Student: The target is a bacterial type II toxin-antitoxin system MqsA family antitoxin.

Target sequence: MTGELENDRCYFCNGKLESKPATIPIVKNDTVVVIKNVPAQVCTQCGEAIMNSSIARNVDILLKQAYRLNSQVSVIGYAEALAHAV

Starting nanobody, numbered sequentially along the chain: EVQLVESGGGLVQAGESLRLSCAASGSEDDLDVDGWYRQPPGKQREGVAAIYFFGLKRYAESVKGRFAISKANAKNTVYLQMNSLRPEDTAVYYCKVISDKVYYWGQGTQVTVSS

Predicted structure:
């Protein structure tokens, strides 16, 4: 089994990815969190947004904070929310 | 190094279900995305489903509502539940994981759906 060092192709259509902000809606149980302006790799062919490891881990931090607020629906900005996390 | 072993493939009739498993070993705590790809006969490998470590799931349009991806973190095993199978779902299915920008692939498991 062979590993590659770089993710430059879309999971679903093998299209080329480009870096730009994306809106990521996450539904878990009865809670909806929408994170805006997430740095992502967006497929130029099908539009699918893919997060790298560091971005995904920051999103996890924001999700955990949103879940602690006991809100059923949250809409948060990625950069703004991370600034408040510290 | 991460090593992946797929299982659960086989021959089934259209409309039936199968559950694929992918067990990861070697580096369990750094798997950021787990997923399934498939390669139909004579065609290119295509993505089927993916799951991020925090629970976000993504599906190819052709399998939405029929397939479900899940992960048992304690076993570091990802599953693909395939319901309402169709002959066009016939393919070699591969699991794929991403850890810190490095991709790892399984050896593949054959799924054959007869009419």
């Amino acid at each position: 089994m062979t590993g590659e060092l770089e993710n430059d192709r879309c999971y679903f259509c093998n299209g080329k990815l480009e870096s730009k902000p994306a809106t990521i809606p996450i539904v878990k149980n009865d809670t909806v969190v929408v994170i805006k302006n997430v740095p992502a790799q967006v497929c130029t062919q099908c539009g699918e947004a893919i997060m790298n490891s560091s971005i995904a881990r920051n999103v996890d931090i924001l999700l955990k904070q949103a879940y602690r607020l006991n809100s059923q629906v949250s809409v948060i900005g990625y950069a703004e929310a991370l600034a408040h996390a510290v | 190094e991460v090593q992946l072993v797929e299982s659960g493939g086989g021959l089934v009739q259209a409309g039936e279900s199968l559950r694929l498993s992918c067990a990861a070993s070697g580096s369990e705590d750094d798997l950021d995305v787990d997923g399934w790809y498939r390669q139909p006969p004579g065609k290119q490998r295509e993505g089927v489903a993916a799951i991020y470590f925090f629970g976000l799931k993504r599906y190819a349009e052709s399998v939405k509502g029929r397939f479900a991806i899940s992960k048992a973190n304690a076993k570091n095993t990802v599953y693909l539940q395939m319901n309402s199978l169709r002959p066009e779902d016939t393919a070699v299915y591969y699991c794929k994981v991403i850890s810190d920008k490095v991709y790892y692939w399984g050896q593949g498991t054959q799924v054959t759906v007869s009419s």

Tutor: All structures and binding effects here are predicted from modelled interfaces, not measured.

Student: The first trial changes the binder's Asp32 to Leu in CDR1 and Leu56 to Lys in CDR2. Improvement or regression?

Tutor: A large predicted improvement, so this becomes the parent. Leu32 still rests against the target's Ser53, but gives up a hydrogen bond to it and a salt bridge to Arg57. Position 56, formerly just grazing the target, now meets its Ile24 and forms a salt bridge with Glu48. That charge pairing plausibly helps, though neither change is isolated.

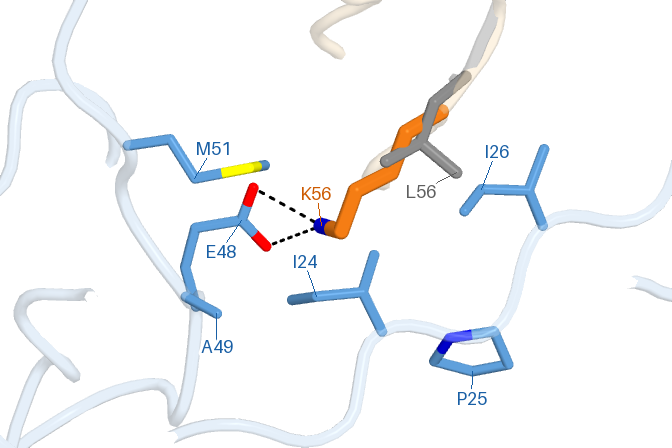
Leu56 to Lys near the target's Ile24 and Glu48, with the old side chain gray, the new one orange and target residues blue. Only one of the repeated predictions is pictured each time, with dashes for its possible hydrogen bonds; a bond that most other predictions lack is treated as absent in the text.

Student: Does Phe54 to Ser, with Tyr104 to Leu in CDR3, give a stronger binder?

Tutor: No, it is predicted to be far weaker, with no reliable pose. In the parent, Phe54 lies against the target's Ile26, Met51, Ala56, Val59, Asp60 and Leu63, while Tyr104 touches Thr2. Small, polar serine probably cannot cover that mostly hydrophobic patch, but either change could contribute.

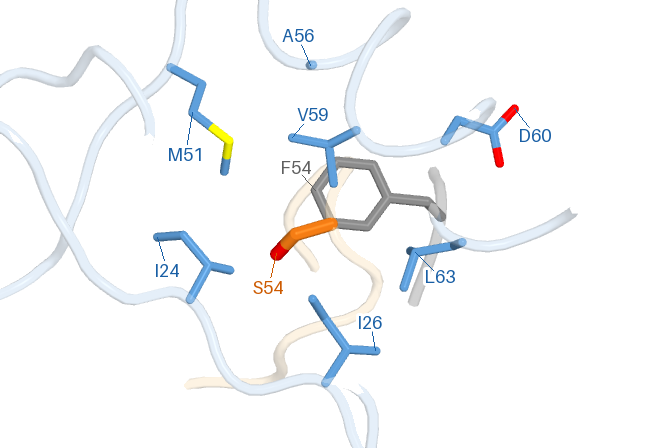
Phe54 to Ser, overlaid on the parent's pose, near the target's Ile26, Met51 and Leu63.

Student: Phe54 to Leu with Tyr103 to Leu: better, worse or a tie?

Tutor: Much worse in the prediction, and no trustworthy pose emerges. Leucine stays hydrophobic but lacks Phe54's broad, flat ring. The other change removes a ring lying along the target's Gly3, Glu4 and Leu5, so the cause is uncertain.

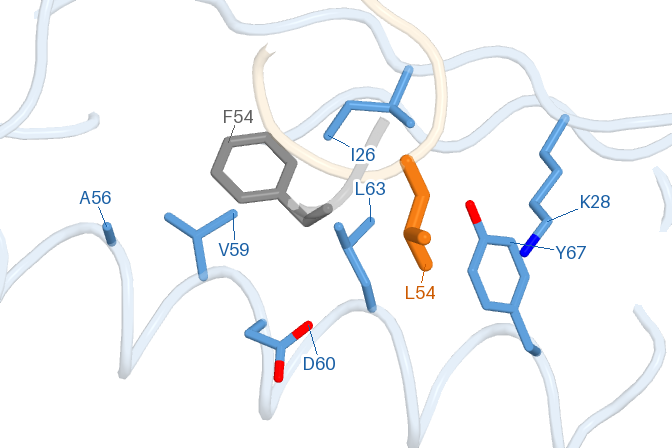
Phe54 to Leu near the target's Ile26, Val59 and Leu63.

Student: Would Ile98 to Leu and Val102 to Arg, both in CDR3, make binding worse or better?

Tutor: Better, as modelled, and both are carried forward. The pose shifts, and position 98 trades the target's Leu5 and Tyr11 for Asn7. Val102 only brushed the target's N-terminus, whereas Arg102 lies against its Glu4. The binder's Gly35 also gains a backbone hydrogen bond to the target's Tyr11. Positive charge may suit this acidic stretch, but the credit cannot be divided.

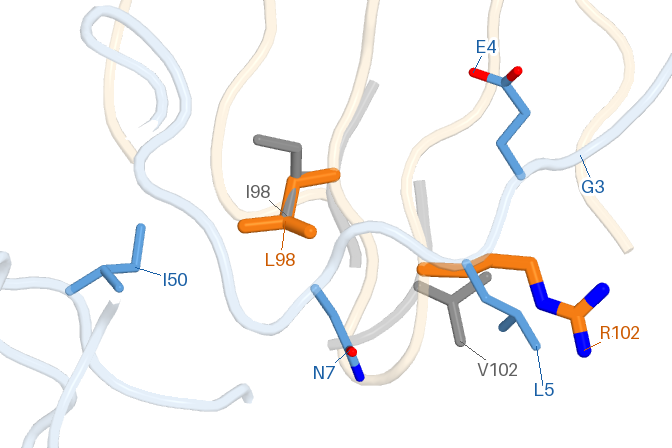
Ile98 to Leu and Val102 to Arg near the target's Glu4, Leu5 and Asn7, with the old binder overlaid on the new pose.

Student: How do Phe54 to Asn and Asp100 to Ala affect complex formation?

Tutor: It is predicted to be strongly disfavoured, leaving no dependable pose. Polar asparagine seems a poor match for the hydrophobic patch, and alanine cannot make Asp100's side-chain hydrogen bonds to the target's Ser53. Either could matter.

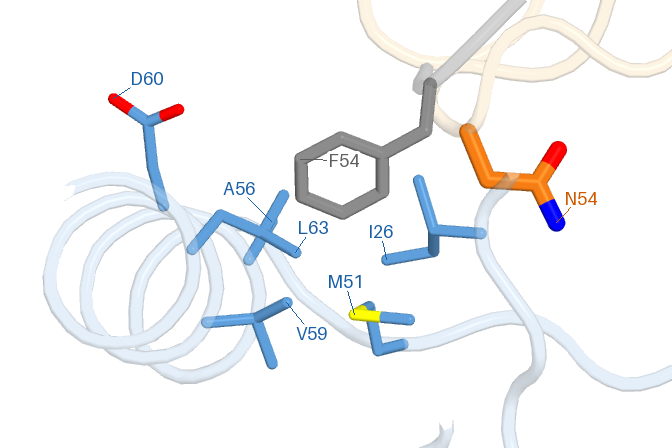
Phe54 to Asn, overlaid on the parent's pose, near the target's Met51, Val59 and Leu63.

Student: If we change Asp30 to Ile in CDR1, do we lose affinity?

Tutor: No, predicted affinity holds, and the parent stays. Asp30 touches the target's Ser53 and forms a salt bridge with Arg57, while Ile30 simply leans on both. The bridge appears dispensable, perhaps because packing replaces it.

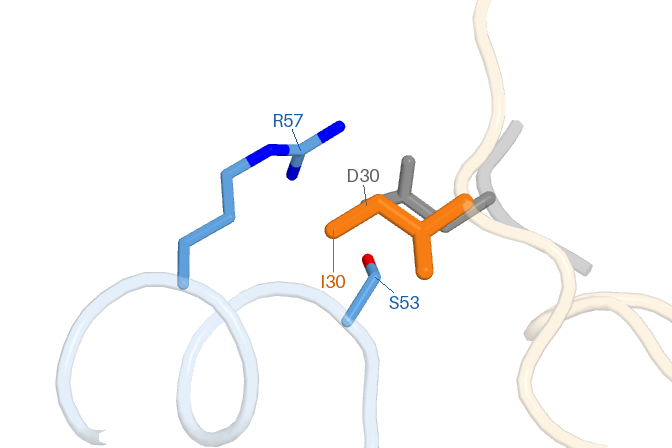
Asp30 to Ile beside the target's Ser53 and Arg57.

Student: Are Tyr52 to Asn and Phe54 to Trp, both in CDR2, an improvement?

Tutor: They are a large predicted regression. Tyr52 sits against the target's Glu48 and Ile50, but Asn52 finds no lasting contact. Trp54 keeps the old patch except the target's Asp60, and the binder's Lys96 loses a hydrogen bond to the target's Tyr11. Losing tyrosine's packing, accommodating a bulkier ring, or both could explain it.

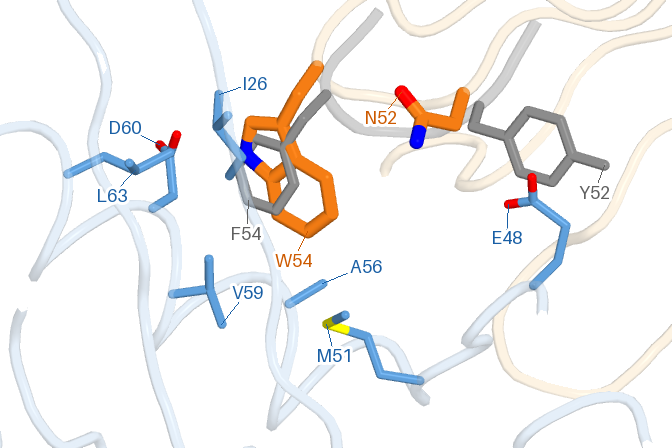
Tyr52 to Asn and Phe54 to Trp near the target's Ile26, Glu48 and Met51.

Student: Is the binder stronger with Ala50 to Pro and Tyr104 to Asp?

Tutor: No, it is expected to be far weaker, and its placement becomes uncertain. In the parent, Ala50 nestles against the target's Tyr11 and Tyr104 against Gly3. Proline may distort the strand entering CDR2, while aspartate brings negative charge toward the target's acidic N-terminus.

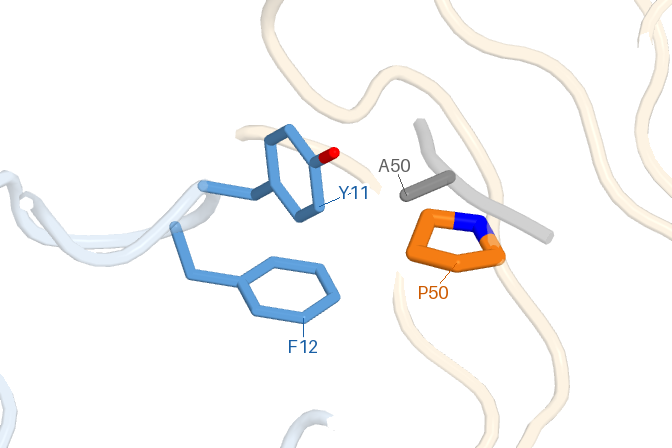
Ala50 to Pro beside the target's Tyr11 and Phe12.

Student: How would you tag Phe53 to Met in CDR2?

Tutor: Better, by prediction, making it the new parent. Both side chains touch the target's helix at Ala56, so the contacts do not explain the gain. Flexible methionine may simply settle there more easily.

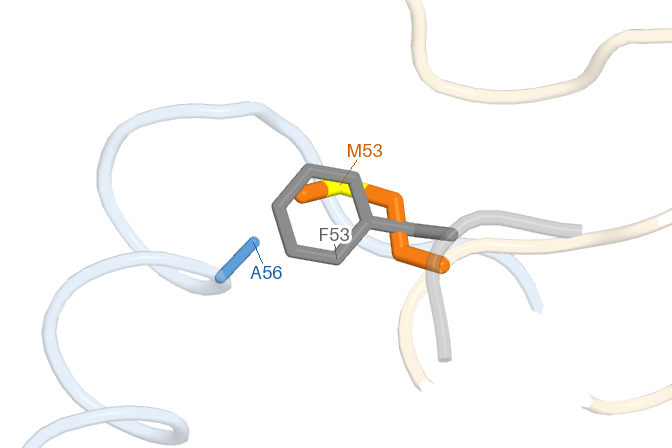
Phe53 to Met beside the target's Ala56.

Student: Would Asp30 to Ile, with Lys101 to Asp in CDR3, help or hurt?

Tutor: Modelled binding gets worse. Ile30 exchanges the salt bridge for packing against the target's Ala56 and Arg57. Lys101's backbone hydrogen bond to the target's Asn7 becomes mere contact, and the binder's Asp100 loses its hold on the target's Ser53. Since Ile30 alone was neutral in the previous parent, suspicion falls on Asp101.

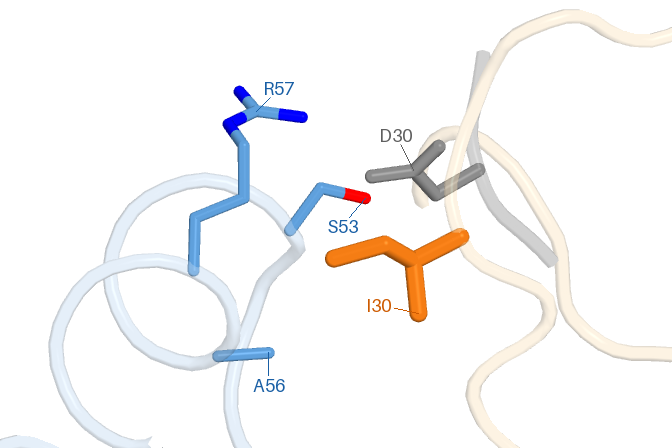
Asp30 to Ile near the target's Ser53, Ala56 and Arg57.

Student: What do Asp30 to Ile and Val33 to Ala, both in CDR1, do to complex formation?

Tutor: The prediction strongly disfavours it. Ile30 touches the target's Arg57 without a salt bridge. Val33 spans the target's Tyr11 and Ile50, but alanine reaches only Tyr11. The binder's Leu32 also slips off the target's Ser53, suggesting that the loop is less well seated.

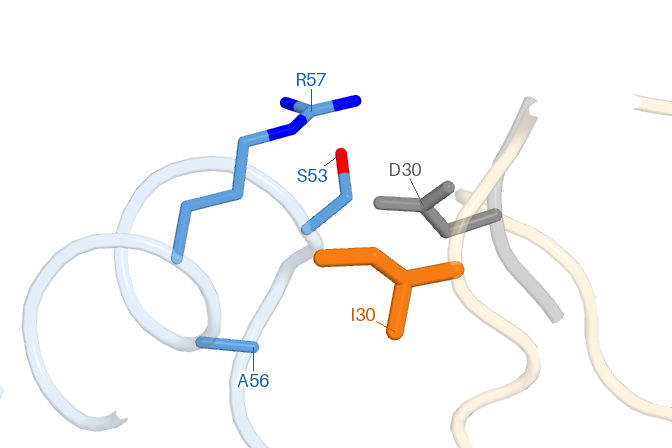
Asp30 to Ile, here accompanying Val33 to Ala, near the target's Ser53 and Arg57.

Student: Do we lose affinity with Asp34 to Met and Tyr103 to Asn?

Tutor: No, computed affinity is about the same, and the parent stays. Either residue at 34 only skims the target's Tyr11. In this parent, Tyr103 contacts the target's Glu6 and Tyr11 and hydrogen-bonds to the backbone of Arg9 and Tyr11, while Asn103 keeps almost none of that. The binder's Leu98 now meets the target's Tyr11, which may compensate.

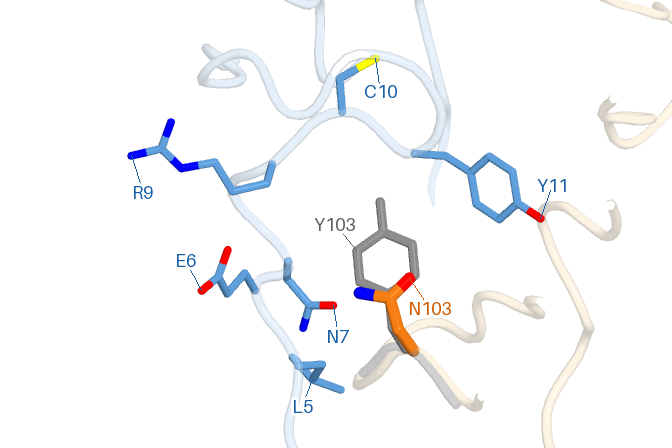
Tyr103 to Asn near the target's Glu6, Arg9 and Tyr11.

Student: Is Val33 to Ala alone an improvement or a regression?

Tutor: A predicted regression. Position 33 again loses the target's Ile50, and although the binder's Leu98 picks it up, its Tyr37 stops packing against the target's Tyr11. Valine's branch probably fills space that alanine leaves open. The drop is milder than with Ile30 added, so a change that is neutral alone may still cost something in combination.

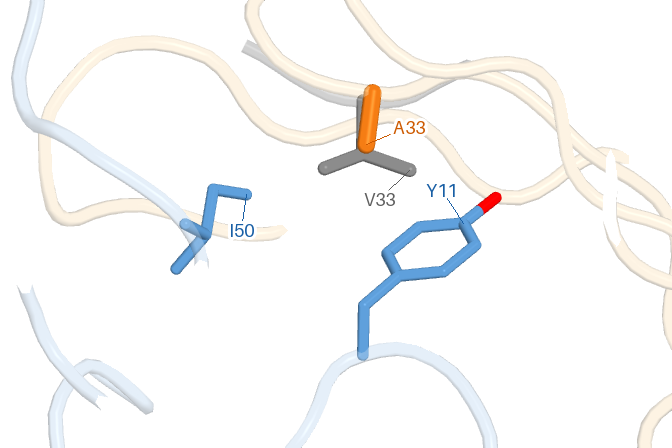
Val33 to Ala beside the target's Tyr11 and Ile50.

Student: Does Val33 to Ala with Lys101 to Asp bind more strongly?

Tutor: No, more weakly, according to the prediction. Ala33 still misses the target's Ile50. Asp101 leaves the target's Asn7 to hydrogen-bond with Ser53, while the binder's Asp30 and Asp100 lose contacts with that serine. The new bonds seem to come at the expense of existing ones.

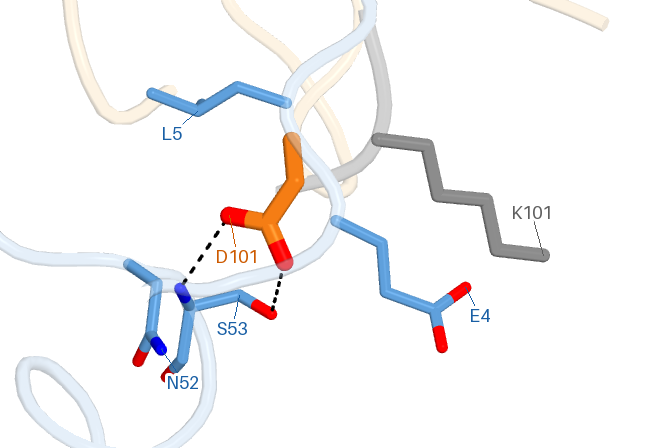
Lys101 to Asp near the target's Asn52 and Ser53, with the old binder overlaid on the new pose.

Student: Asp34 to Met alone: better, worse or a tie?

Tutor: A predicted tie, so it is not adopted. Both side chains hardly reach the target's Tyr11, and a few new contacts elsewhere bring no clear gain. This also suggests that Met34 was not hiding a large cost of Asn103.

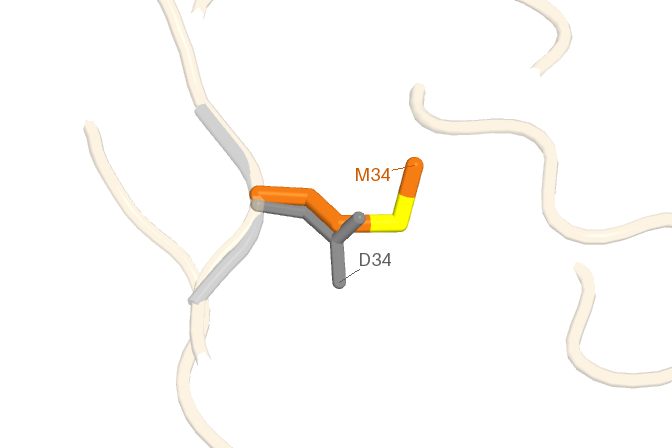
Asp34 to Met, with no target residue close enough to be drawn.

Student: Would Asp29 to Ser with Lys101 to Asp make binding worse or better?

Tutor: Worse, as computed. Neither residue at 29 in CDR1 contacts the target consistently. Asp101 spreads over the target's Gly3 through Glu6 and hydrogen-bonds to Ser53, while the binder's Asp30 loses the target's Ser53 and Arg57. More contacts need not mean a better interface.

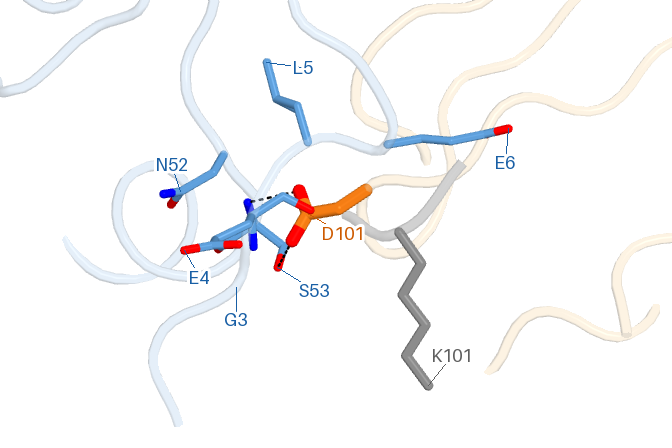
Lys101 to Asp near the target's Glu4, Glu6 and Ser53, with the old binder overlaid on the new pose.

Student: And the effect of Lys101 to Asp alone on complex formation?

Tutor: It is predicted to be disfavoured, so this change is costly by itself. Asp101 again swaps the target's Asn7 for Ser53 and lies by Glu4 and Glu6. The binder's Asp30 loses its contacts, though Asp29 takes over the salt bridge, and its Met53 leaves the target's Ala56. Reversing the charge near an acidic segment probably unsettles CDR3, which fits the decline in every Asp101 variant.

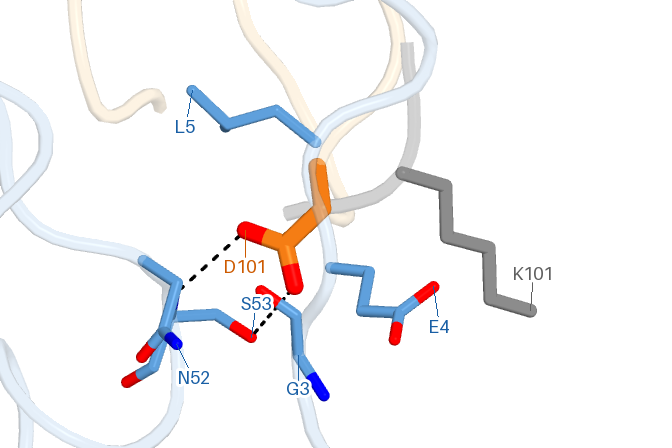
Lys101 to Asp alone near the target's Glu4, Leu5 and Ser53, with the old binder overlaid on the new pose.

Student: Which design is best overall?

Tutor: The one carrying Asp32 to Leu, Phe53 to Met, Leu56 to Lys, Ile98 to Leu and Val102 to Arg. It is predicted to bind far better than the start, with a confidently modelled interface.

Final sequence: EVQLVESGGGLVQAGESLRLSCAASGSEDDLLVDGWYRQPPGKQREGVAAIYMFGKKRYAESVKGRFAISKANAKNTVYLQMNSLRPEDTAVYYCKVLSDKRYYWGQGTQVTVSS

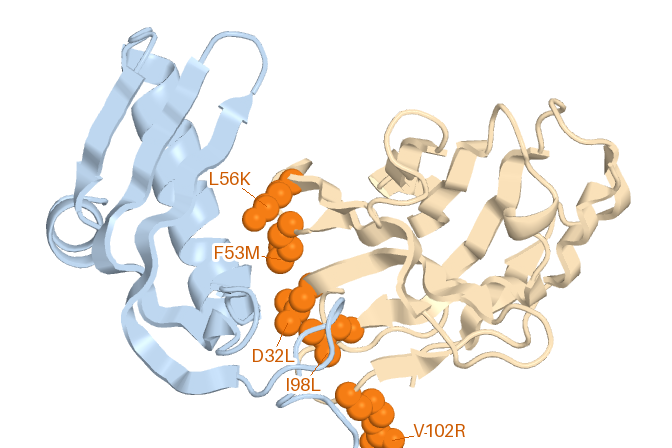
The final complex, with the target pale blue, the binder pale orange and side chains that differ from the start as orange spheres.

Student: What does this target want from a binder?

Tutor: The predictions favor Phe54 on the target's hydrophobic patch around Ile26, Met51, Val59 and Leu63. Every replacement fared far worse, though always alongside another change. They also favor flexible Met53 by the target's Ala56, and branched Val33 between its Tyr11 and Ile50.

The target's Tyr11 and Phe12 form another anchor, met by the binder's Gly35, Tyr37, Ala50, Arg58 and Lys96. Positive charge appears to suit the acidic sites, with the binder's Lys56 and Arg58 pairing with the target's Glu48, and its Lys101 and Arg102 near the target's N-terminus. Binder positions 30, 34 and 103 look more tolerant.

The clearest things to avoid in the binder are aspartate at 101 and alanine at 33. On weaker evidence from paired changes, the predictions also favor keeping Tyr52 and the hydrogen-bonding Asp100, and avoiding proline at 50.